Side-chain replacements in a nanobody against a carbon monoxide dehydrogenase sequence

The target was a protein annotated as carbon monoxide dehydrogenase, possibly a single domain of it, from unclassified Thermoplasmatales. The site was formed by helical surfaces, a loop and the neighboring strands.

Target sequence: MQFNGEFEVAAPIKEVYSFLSDIDKIIAIIPDLLSVEKIDANSSRLSVKAGLSFIKGKFNLLFEIKDRKEDDSVAVSARGSGSGSSLDLKASYALRPVDAGKTAVSWNVEMTMGGMVASMGSRVLNGAAEKYIKTLTASFQRSFEDGTKQ

The starting binder was a 123-residue nanobody (VHH): QVQLQESGGGLVQAGGSLRLSCTASGRTFYIIIMGWFRQAPGKEREFVATVSRNSGTTDYADSVKGRFTISRDNAKNTVYLQMNSLKPEDTAVYYCAARDVRSSGSPDEFAYWGQGTQVTVSS

Computed backbone of the complex, before any changes:
């Protein structure tokens, strides 16, 4: 499955890149993140509770920042399994300045699912993914509001 | 640095109710789980309840299931513990705790703790 889109963030491009290139900041906005086992600056093992219709129960994921291009782009991957299902996700974020205090983020997500969840219809999976992405995007945008940026 | 401040403790008769609050301040961005623990005199601190950032995942100790409800208000950085059908056995100091994504220890470690609030349930 593939998804893409664009949104704006009320922050300069260096600040947005700094956020996306910091593994602790990226993973902190993941909905229902339960625990983190830090491996290094580029990777962590995550436990995530998914209440969405396509993912039930806990997932154990290896999350990795695969590539960084300063003030330009970040690529990440997440892969793992839980509750009889598996997930392989690759995402990329390309940054473009809109003005001195605003950055456009163009994103792409490629997702492969296996096991029990893979037997669900694509309409159900797409609907659940869209809700999840909206939540994540809102959390990301809020991270640049006053008083909580770091 | 995160500061946790509890409130709402007190004295209540068995069968009564109390609502505890805990407000997080400071660098709260990295907090992924908030919850409650308690410690009765002469006993070790024990788990009571946790809630995830988006309130999608709650967990409770068996001894409080059906009687206690944890919730959170993200706009106020506040977590609540609604305690109903209180028993003398619930008498303890109740501590708010928060899990930080940056913790270098155990993945289940709670990095921040409040000073505690006393709950006393009289028979």
């Amino acid at each position: 499955m593939q998804f893409n889109g664009e949104f704006e963030v009320a922050a300069p491009i260096k600040e947005v890149y700094s956020f996306l290139s910091d593994i602790d900041k990226i993973i902190a906005i993941i909905p229902d993140l339960l625990s983190v086992e830090k491996i290094d600056a580029n990777s962590s093992r995550l436990s995530v509770k998914a209440g969405l219709s396509f993912i039930k129960g806990k997932f154990n994921l290896l999350f990795e920042i695969k590539d960084r291009k300063e003030d330009d782009s970040v690529a990440v991957s997440a892969r793992g399994s839980g509750s009889g299902s598996s997930l392989d996700l690759k995402a990329s974020y390309a940054l473009r300045p809109v003005d001195a205090g605003k950055t456009a983020v163009s994103w792409n997500v490629e997702m492969t699912m296996g096991g029990m969840v893979a037997s669900m219809g694509s309409r159900v999976l797409n609907g659940a993914a869209e809700k999840y992405i909206k939540t994540l995007t809102a959390s990301f945008q809020r991270s640049f509001e006053d008083g909580t940026k770091q | 640095q995160v500061q946790l401040q509890e409130s709402g403790g007190g004295l209540v008769q068995a069968g009564g109710s109390l609502r505890l609050s805990c407000t997080a301040s400071g660098r709260t961005f990295y907090i992924i789980i908030m919850g409650w623990f308690r410690q009765a005199p002469g006993k070790e601190r024990e788990f009571v309840a946790t809630v995830s950032r988006n309130s999608g995942t709650t967990d409770y100790a068996d001894s409080v299931k059906g009687r206690f409800t944890i919730s959170r208000d993200n706009a106020k950085n506040t977590v609540y513990l609604q305690m109903n059908s209180l028993k003398p056995e619930d008498t303890a100091v109740y501590y708010c705790a928060a899990r930080d994504v940056r913790s270098s220890g155990s993945p289940d470690e709670f990095a921040y703790w409040g000073q505690g609030t006393q709950v006393t349930v009289s028979s």

Residues are numbered sequentially along each chain, not by an antibody scheme. The site centered on target residues Asp24 to Val36, which run from a helix through the loop into a strand. All structures were predicted, and every binding outcome was computed from them rather than measured. Each round made two replacements in the binder's antigen-binding loops (CDR1, CDR2 and CDR3) and was compared with the template, the best design up to that point.

In round 1, leucine in place of Ser52 and serine in place of Thr57, both in CDR2, made the binder bind better in the prediction. Ser52 had hydrogen-bonded to target Asp32, whereas leucine packed against both Asp32 and Leu34. Ser57 traded threonine's packing on target Leu34 and Lys49 for a hydrogen bond to the lysine. Binder Asn54 also gained hydrogen bonds to the target backbone, while Arg53 and Gly56 lost hydrogen bonds. Nonpolar cover for Leu34 may have helped, although neither replacement was tested alone. This variant became the template.

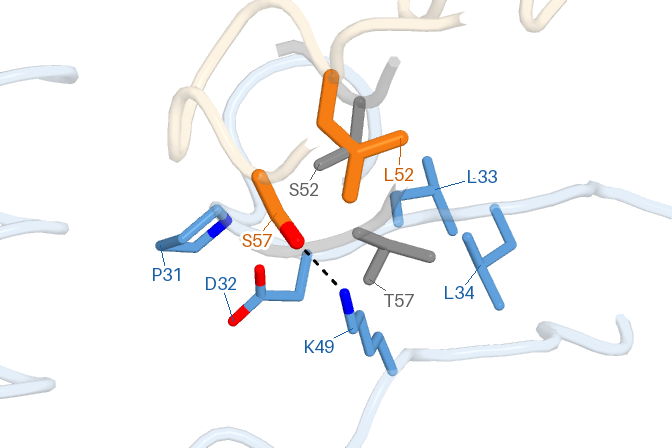
Leucine in place of Ser52 and serine in place of Thr57 near target Asp32, Leu34 and Lys49, with old side chains gray, new ones orange and target residues blue. Dashes in these pictures mark polar contacts in a single prediction; the text follows the consensus of the predictions, so the two can differ.

In round 2, predicted binding after serine in place of Phe29 (CDR1) and glutamate in place of Pro107 (CDR3) deteriorated sharply. The phenyl ring had lain against target Phe19, Lys25, Ala28 and Ile29, and serine only grazed Ala28. Glu107 made more contact than proline had, including a salt bridge to target Lys58 and a hydrogen bond to Ser47. These gains apparently could not offset uncovering a largely hydrophobic patch. The template was kept.

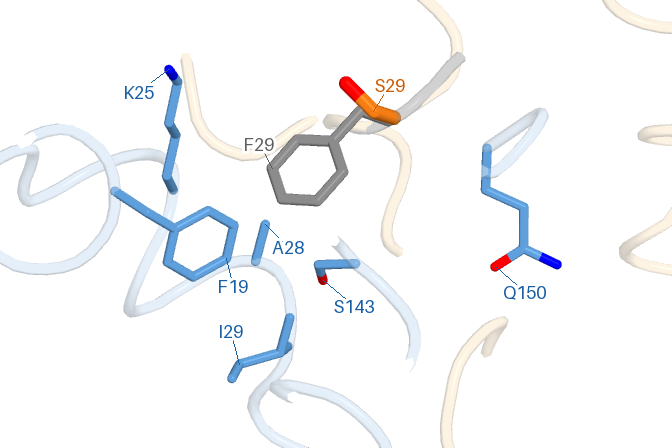
Serine in place of Phe29, with target Phe19, Lys25, Ala28 and Ile29.

Round 3 assessed leucine in place of Asn54 (CDR2) and proline in place of Asp108 (CDR3), and computed binding was on par with the template's. Leucine gave up asparagine's hydrogen bonds to the backbone of target Ala28 and Ile30 but still packed on Ile29 and Pro31. Pro108 rested against target Ser35, which aspartate had hardly reached. The hydrogen bonds thus seemed replaceable, but neither change was retained.

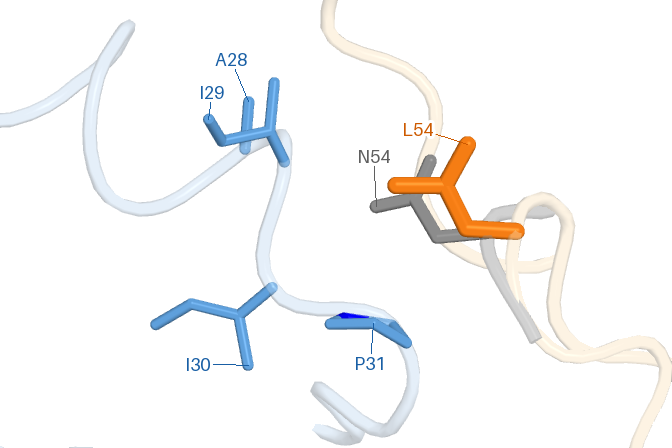
Leucine in place of Asn54, with target Ala28 to Pro31.

In round 4, phenylalanine in place of Leu52 and arginine in place of Asn54 weakened predicted binding. The ring extended leucine's contacts to target Leu33 and Lys49. Arginine kept the bond to target Ala28 but lost contact with Ile30 and Pro31, and binder Ser57 switched its hydrogen bond from target Lys49 to Asp32. Two bulkier residues may have unsettled the fit of CDR2 against the target loop. Both were discarded.

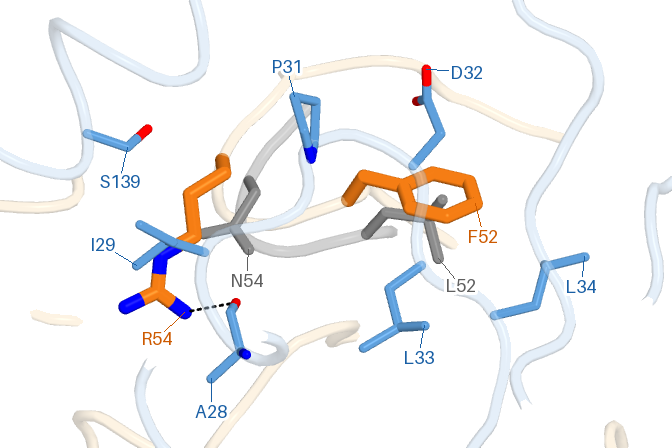
Phenylalanine in place of Leu52 and arginine in place of Asn54, with target Ala28, Ile29 and Pro31 to Leu34.

In round 5, modelled binding after asparagine in place of Arg27 (CDR1) and phenylalanine in place of Arg102 (CDR3) improved. Neither side chain at binder position 27 held a steady contact. Phe102 packed on target Asp24 as arginine had, without the salt bridge, and binder Pro107 gained contact with target Leu34. The contacts did not readily explain the gain, though an exposed salt bridge often contributes little because water competes for both charges. The pair was carried forward into a new template.

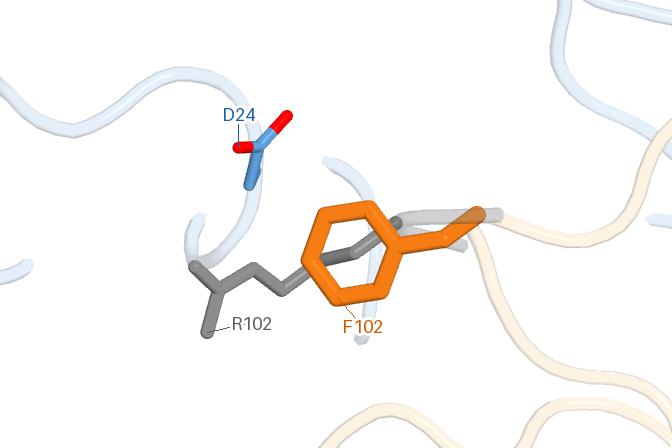
Phenylalanine in place of Arg102, with target Asp24.

Round 6 examined leucine in place of Tyr30 (CDR1) and serine in place of Val101 (CDR3), and predicted binding was far weaker than the template's. Tyr30 had packed on target Asp24 and Lys25, and Val101 on Ala28 and Val36. The variant could not be placed reliably on the target, so its contacts were unknown. Losing an aromatic ring and a snug nonpolar side chain together was a plausible cause. The template stood.

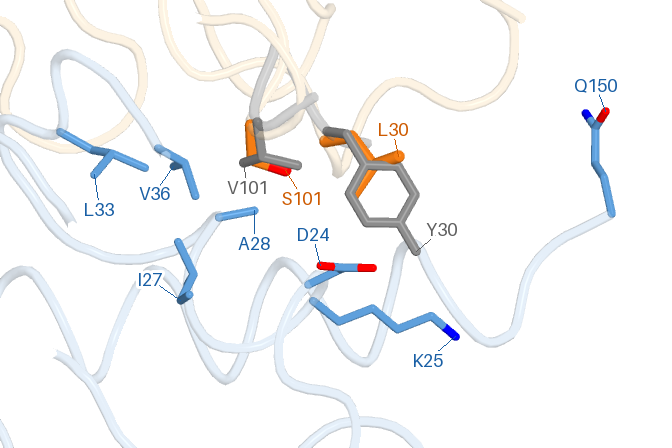
Leucine in place of Tyr30 and serine in place of Val101, with target Asp24, Lys25, Ala28 and Val36.

In round 7, aspartate in place of Phe29 and tryptophan in place of Arg99 (CDR3) made the binder bind much worse in the prediction, with no dependable docking position. Aspartate would bring a charge to the hydrophobic patch around target Phe19 and Ile29. Tryptophan would add rigid bulk where arginine had hydrogen-bonded to the backbone of target Leu34. Either could have been responsible, and both were dropped.

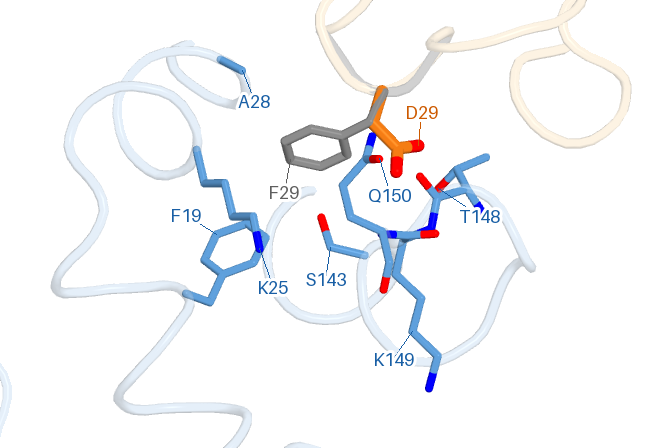
Aspartate in place of Phe29, laid onto the earlier design's pose, with target Phe19, Lys25 and Ala28.

In round 8, computed binding after alanine in place of Asn54 and proline in place of Arg99 deteriorated greatly. The model settled on no clear arrangement of the complex. Neither new side chain could reproduce the former hydrogen bonds to the target backbone, at Ala28 and Ile30 for Asn54 and at Leu34 for Arg99. Proline may also have distorted the base of CDR3. The template was unchanged.

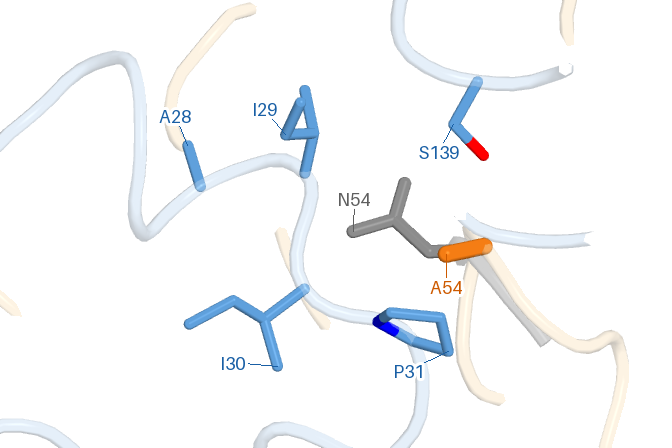
Alanine in place of Asn54, laid onto the earlier design's pose, with target Ala28 to Pro31.

Round 9 assessed valine in place of Asn54 and threonine in place of Ser103 (CDR3), and predicted binding was stronger than the template's. Valine gave up the backbone hydrogen bonds, kept the packing on target Ile29 and added Pro31. Threonine, like serine, only brushed target Val36. A compact hydrophobic group plausibly suited the Ile29 and Pro31 surface, although threonine's share could not be separated. This variant became the template.

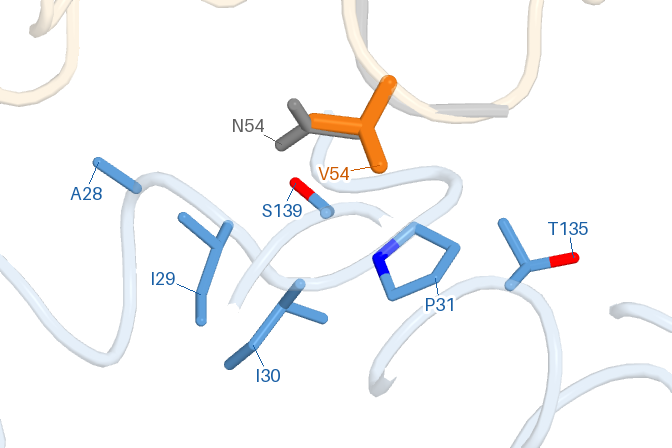
Valine in place of Asn54, with target Ile29, Pro31 and their neighbors.

In round 10, asparagine in place of Phe29 and leucine in place of Val54 lowered predicted binding. Asn29 retained just a glancing contact with target Ala28. Leu54 stayed on target Ile29 but reached Ser139 instead of Pro31. Since leucine had been tolerated here in round 3, the missing ring was the likelier cause. Neither replacement was kept.

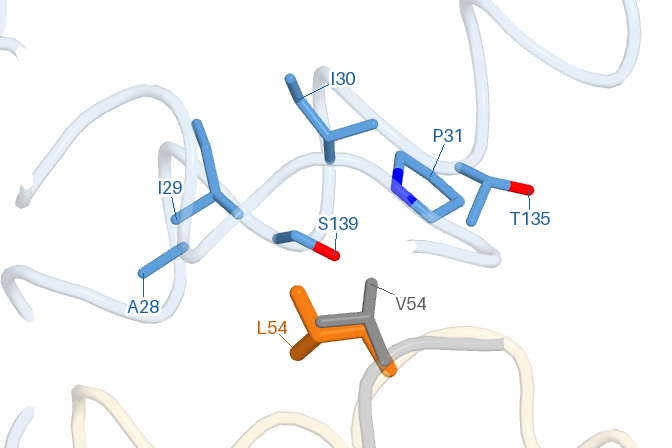
Leucine in place of Val54, with target Ile29, Pro31 and Ser139.

In round 11, modelled binding after arginine in place of Tyr30 and tyrosine in place of Val101 deteriorated severely, and no trustworthy complex emerged. Arginine would put a positive charge near target Lys25 as well as Asp24, and tyrosine may have been too large for valine's space between target Ala28 and Val36. The template was retained.

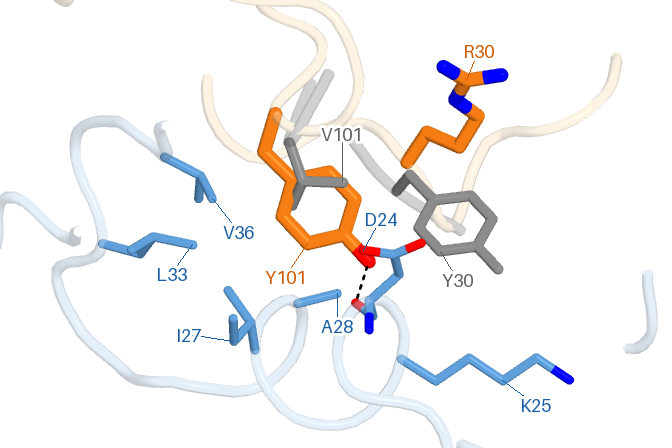
Arginine in place of Tyr30 and tyrosine in place of Val101, with target Asp24, Lys25, Ala28 and Val36.

Round 12 examined aspartate in place of Arg53 and alanine in place of Val54, both in CDR2, and computed binding was weaker than the template's. Asp53 exchanged arginine's hydrogen bond to the backbone of target Ala28 for a salt bridge with Lys149. Alanine still touched target Ile29 but no longer Pro31. The new ion pair apparently did not repay these losses, and the variant was set aside.

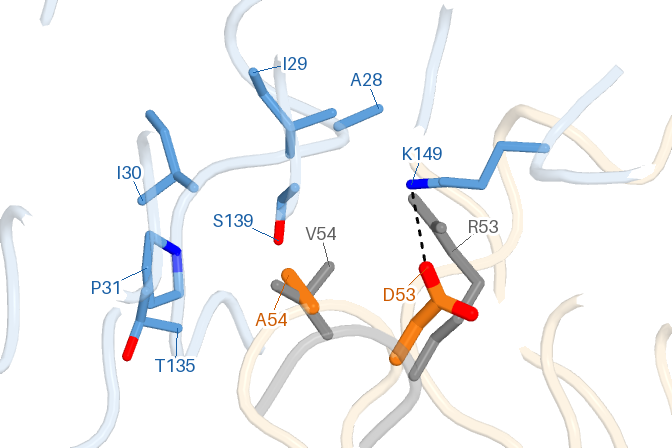
Aspartate in place of Arg53 and alanine in place of Val54, with target Ala28, Ile29, Pro31 and Lys149.

In round 13, serine in place of Phe29 and aspartate in place of Ser55 (CDR2) made predicted binding far worse and left the binder's position uncertain. The ring that covered target Phe19 and Ile29 was again absent. Ser55 had hydrogen-bonded to target Asp32, which an aspartate would be expected to repel. The template stayed as it was.

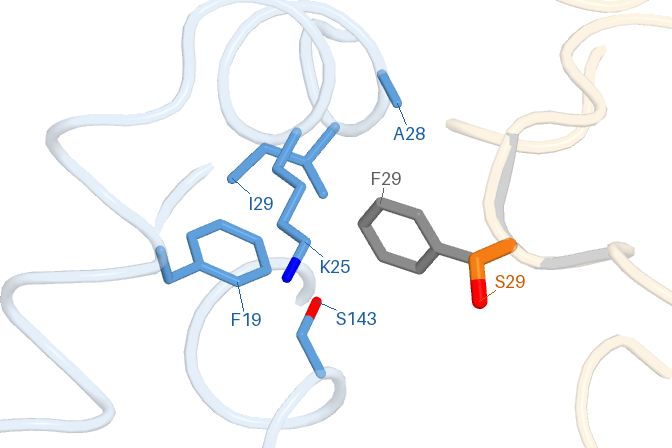
Serine in place of Phe29, laid onto the earlier design's pose, with target Phe19, Lys25, Ala28 and Ile29.

In round 14, predicted binding after leucine in place of Tyr30 and valine in place of Ile33, both in CDR1, deteriorated. Leu30 held target Lys25 but lost Asp24. Val33 fell short of the packing that isoleucine had made on target Leu34, and binder Ile32 lost that contact too. The decline was milder than in round 6, which shared Leu30, suggesting that serine at binder position 101 had added to the earlier loss. The pair was not adopted.

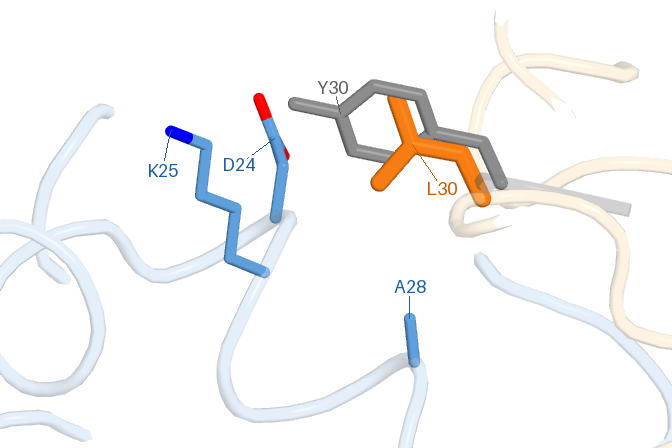
Leucine in place of Tyr30, with target Asp24, Lys25 and Ala28.

Round 15 assessed tyrosine in place of Phe29 and valine in place of Ile32 (CDR1), and modelled binding was weaker than the template's. Tyrosine kept the ring's contacts, reached target Gln150 and hydrogen-bonded to the backbone of Lys25. Valine packed on target Leu33 and Leu34 as isoleucine had. The contacts did not explain the decline, which might have reflected the cost of burying a hydroxyl or looser packing by valine. The template was kept.

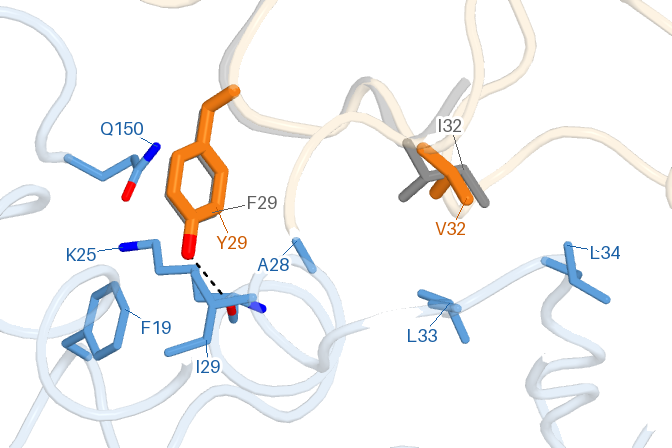
Tyrosine in place of Phe29 and valine in place of Ile32, with target Phe19, Lys25, Leu33, Leu34 and Gln150.

In round 16, arginine in place of Ile33 and tryptophan in place of Val101 made the binder bind far worse in the prediction, and no credible bound position was found. Arginine would bring a charge to where isoleucine had met target Leu34, and tryptophan would probably crowd target Ala28 and Val36. Both were discarded.

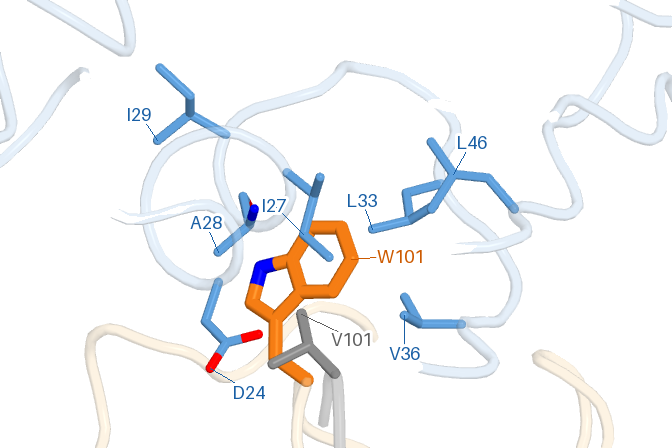
Tryptophan in place of Val101, laid onto the earlier design's pose, with target Ile27, Ala28, Leu33 and Val36.

In round 17, computed binding after glycine in place of Ser55 and glutamate in place of Phe102 deteriorated. Glycine lost the hydrogen bond to target Asp32, although the backbone of binder Val54 formed one with that residue's backbone. Glu102 put a negative charge close to target Asp24, where phenylalanine had packed. Repulsion and the missing hydroxyl could each have contributed, and the template remained.

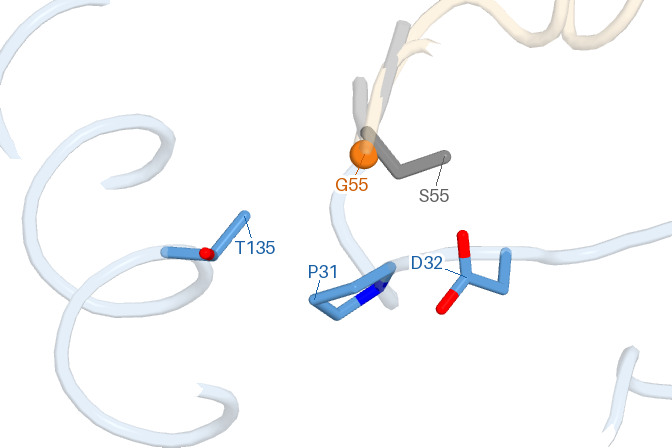
Glycine in place of Ser55, with target Pro31, Asp32 and Thr135.

Round 18 examined alanine in place of Ile33 and serine in place of Pro107, and predicted binding was comparable to the template's. Ala33 lost the contact with target Leu34, while Ser107 kept Leu34 but lost Ser35. Binder Arg99 also lost its hydrogen bond to Leu34, and Ser55 gained packing on target Asp32. These lost contacts therefore appeared dispensable in this setting, but the variant did not displace the template.

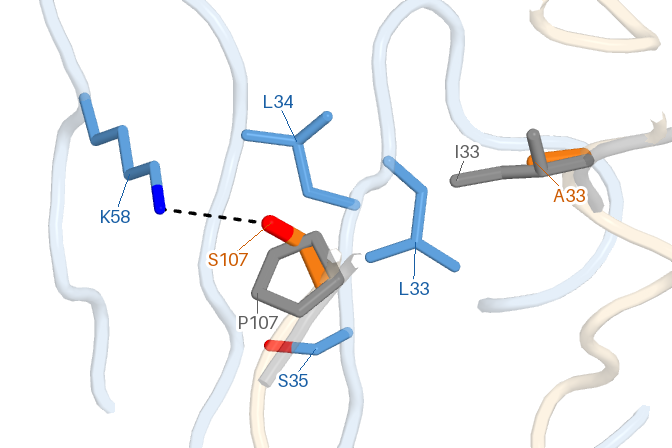
Alanine in place of Ile33 and serine in place of Pro107, with target Leu33, Leu34 and Ser35.

The best design overall came from round 9 and carried Asn27, Leu52, Val54, Ser57, Phe102 and Thr103. Its interface was modelled with confidence, and it was predicted to bind far better than the starting nanobody.

Final sequence: QVQLQESGGGLVQAGGSLRLSCTASGNTFYIIIMGWFRQAPGKEREFVATVLRVSGSTDYADSVKGRFTISRDNAKNTVYLQMNSLKPEDTAVYYCAARDVFTSGSPDEFAYWGQGTQVTVSS

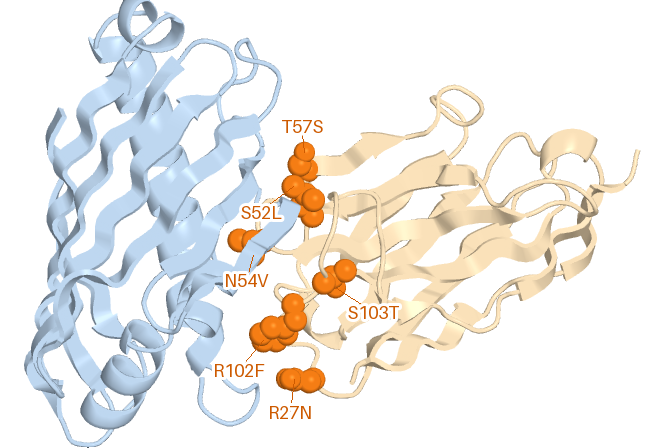
The final complex, with the target pale blue, the binder pale orange and side chains that differ from the start shown as orange spheres.

The predictions favored close, mostly nonpolar packing along the target's helix, loop and strand, although paired replacements left each position's role an inference. The clearest preferences were for binder Phe29 over target Phe19, Lys25, Ala28 and Ile29, for Val101 between target Ala28 and Val36, and for Tyr30 against target Asp24 and Lys25. Every variant that altered one of these had weaker predicted binding. In CDR2, the favored residues were leucine at 52 against target Leu34, valine at 54 against Ile29 and Pro31, serines at 55 and 57 bonding to Asp32 and Lys49, and Arg53 bonding to the Ala28 backbone. Phenylalanine at binder position 102 suited target Asp24. Binder Ile32 and Arg99 were best left in place, whereas positions 33 and 107 tolerated small residues.

The predictions argued against polar or charged residues at binder position 29, and against either a small polar residue or a large ring at 101. They also disfavored added bulk at 52 and 54 together, tryptophan or proline at 99, arginine at 30 or 33, and acidic side chains facing target Asp24 or Asp32. New salt bridges at the edge of the site did not compensate for lost packing at its center.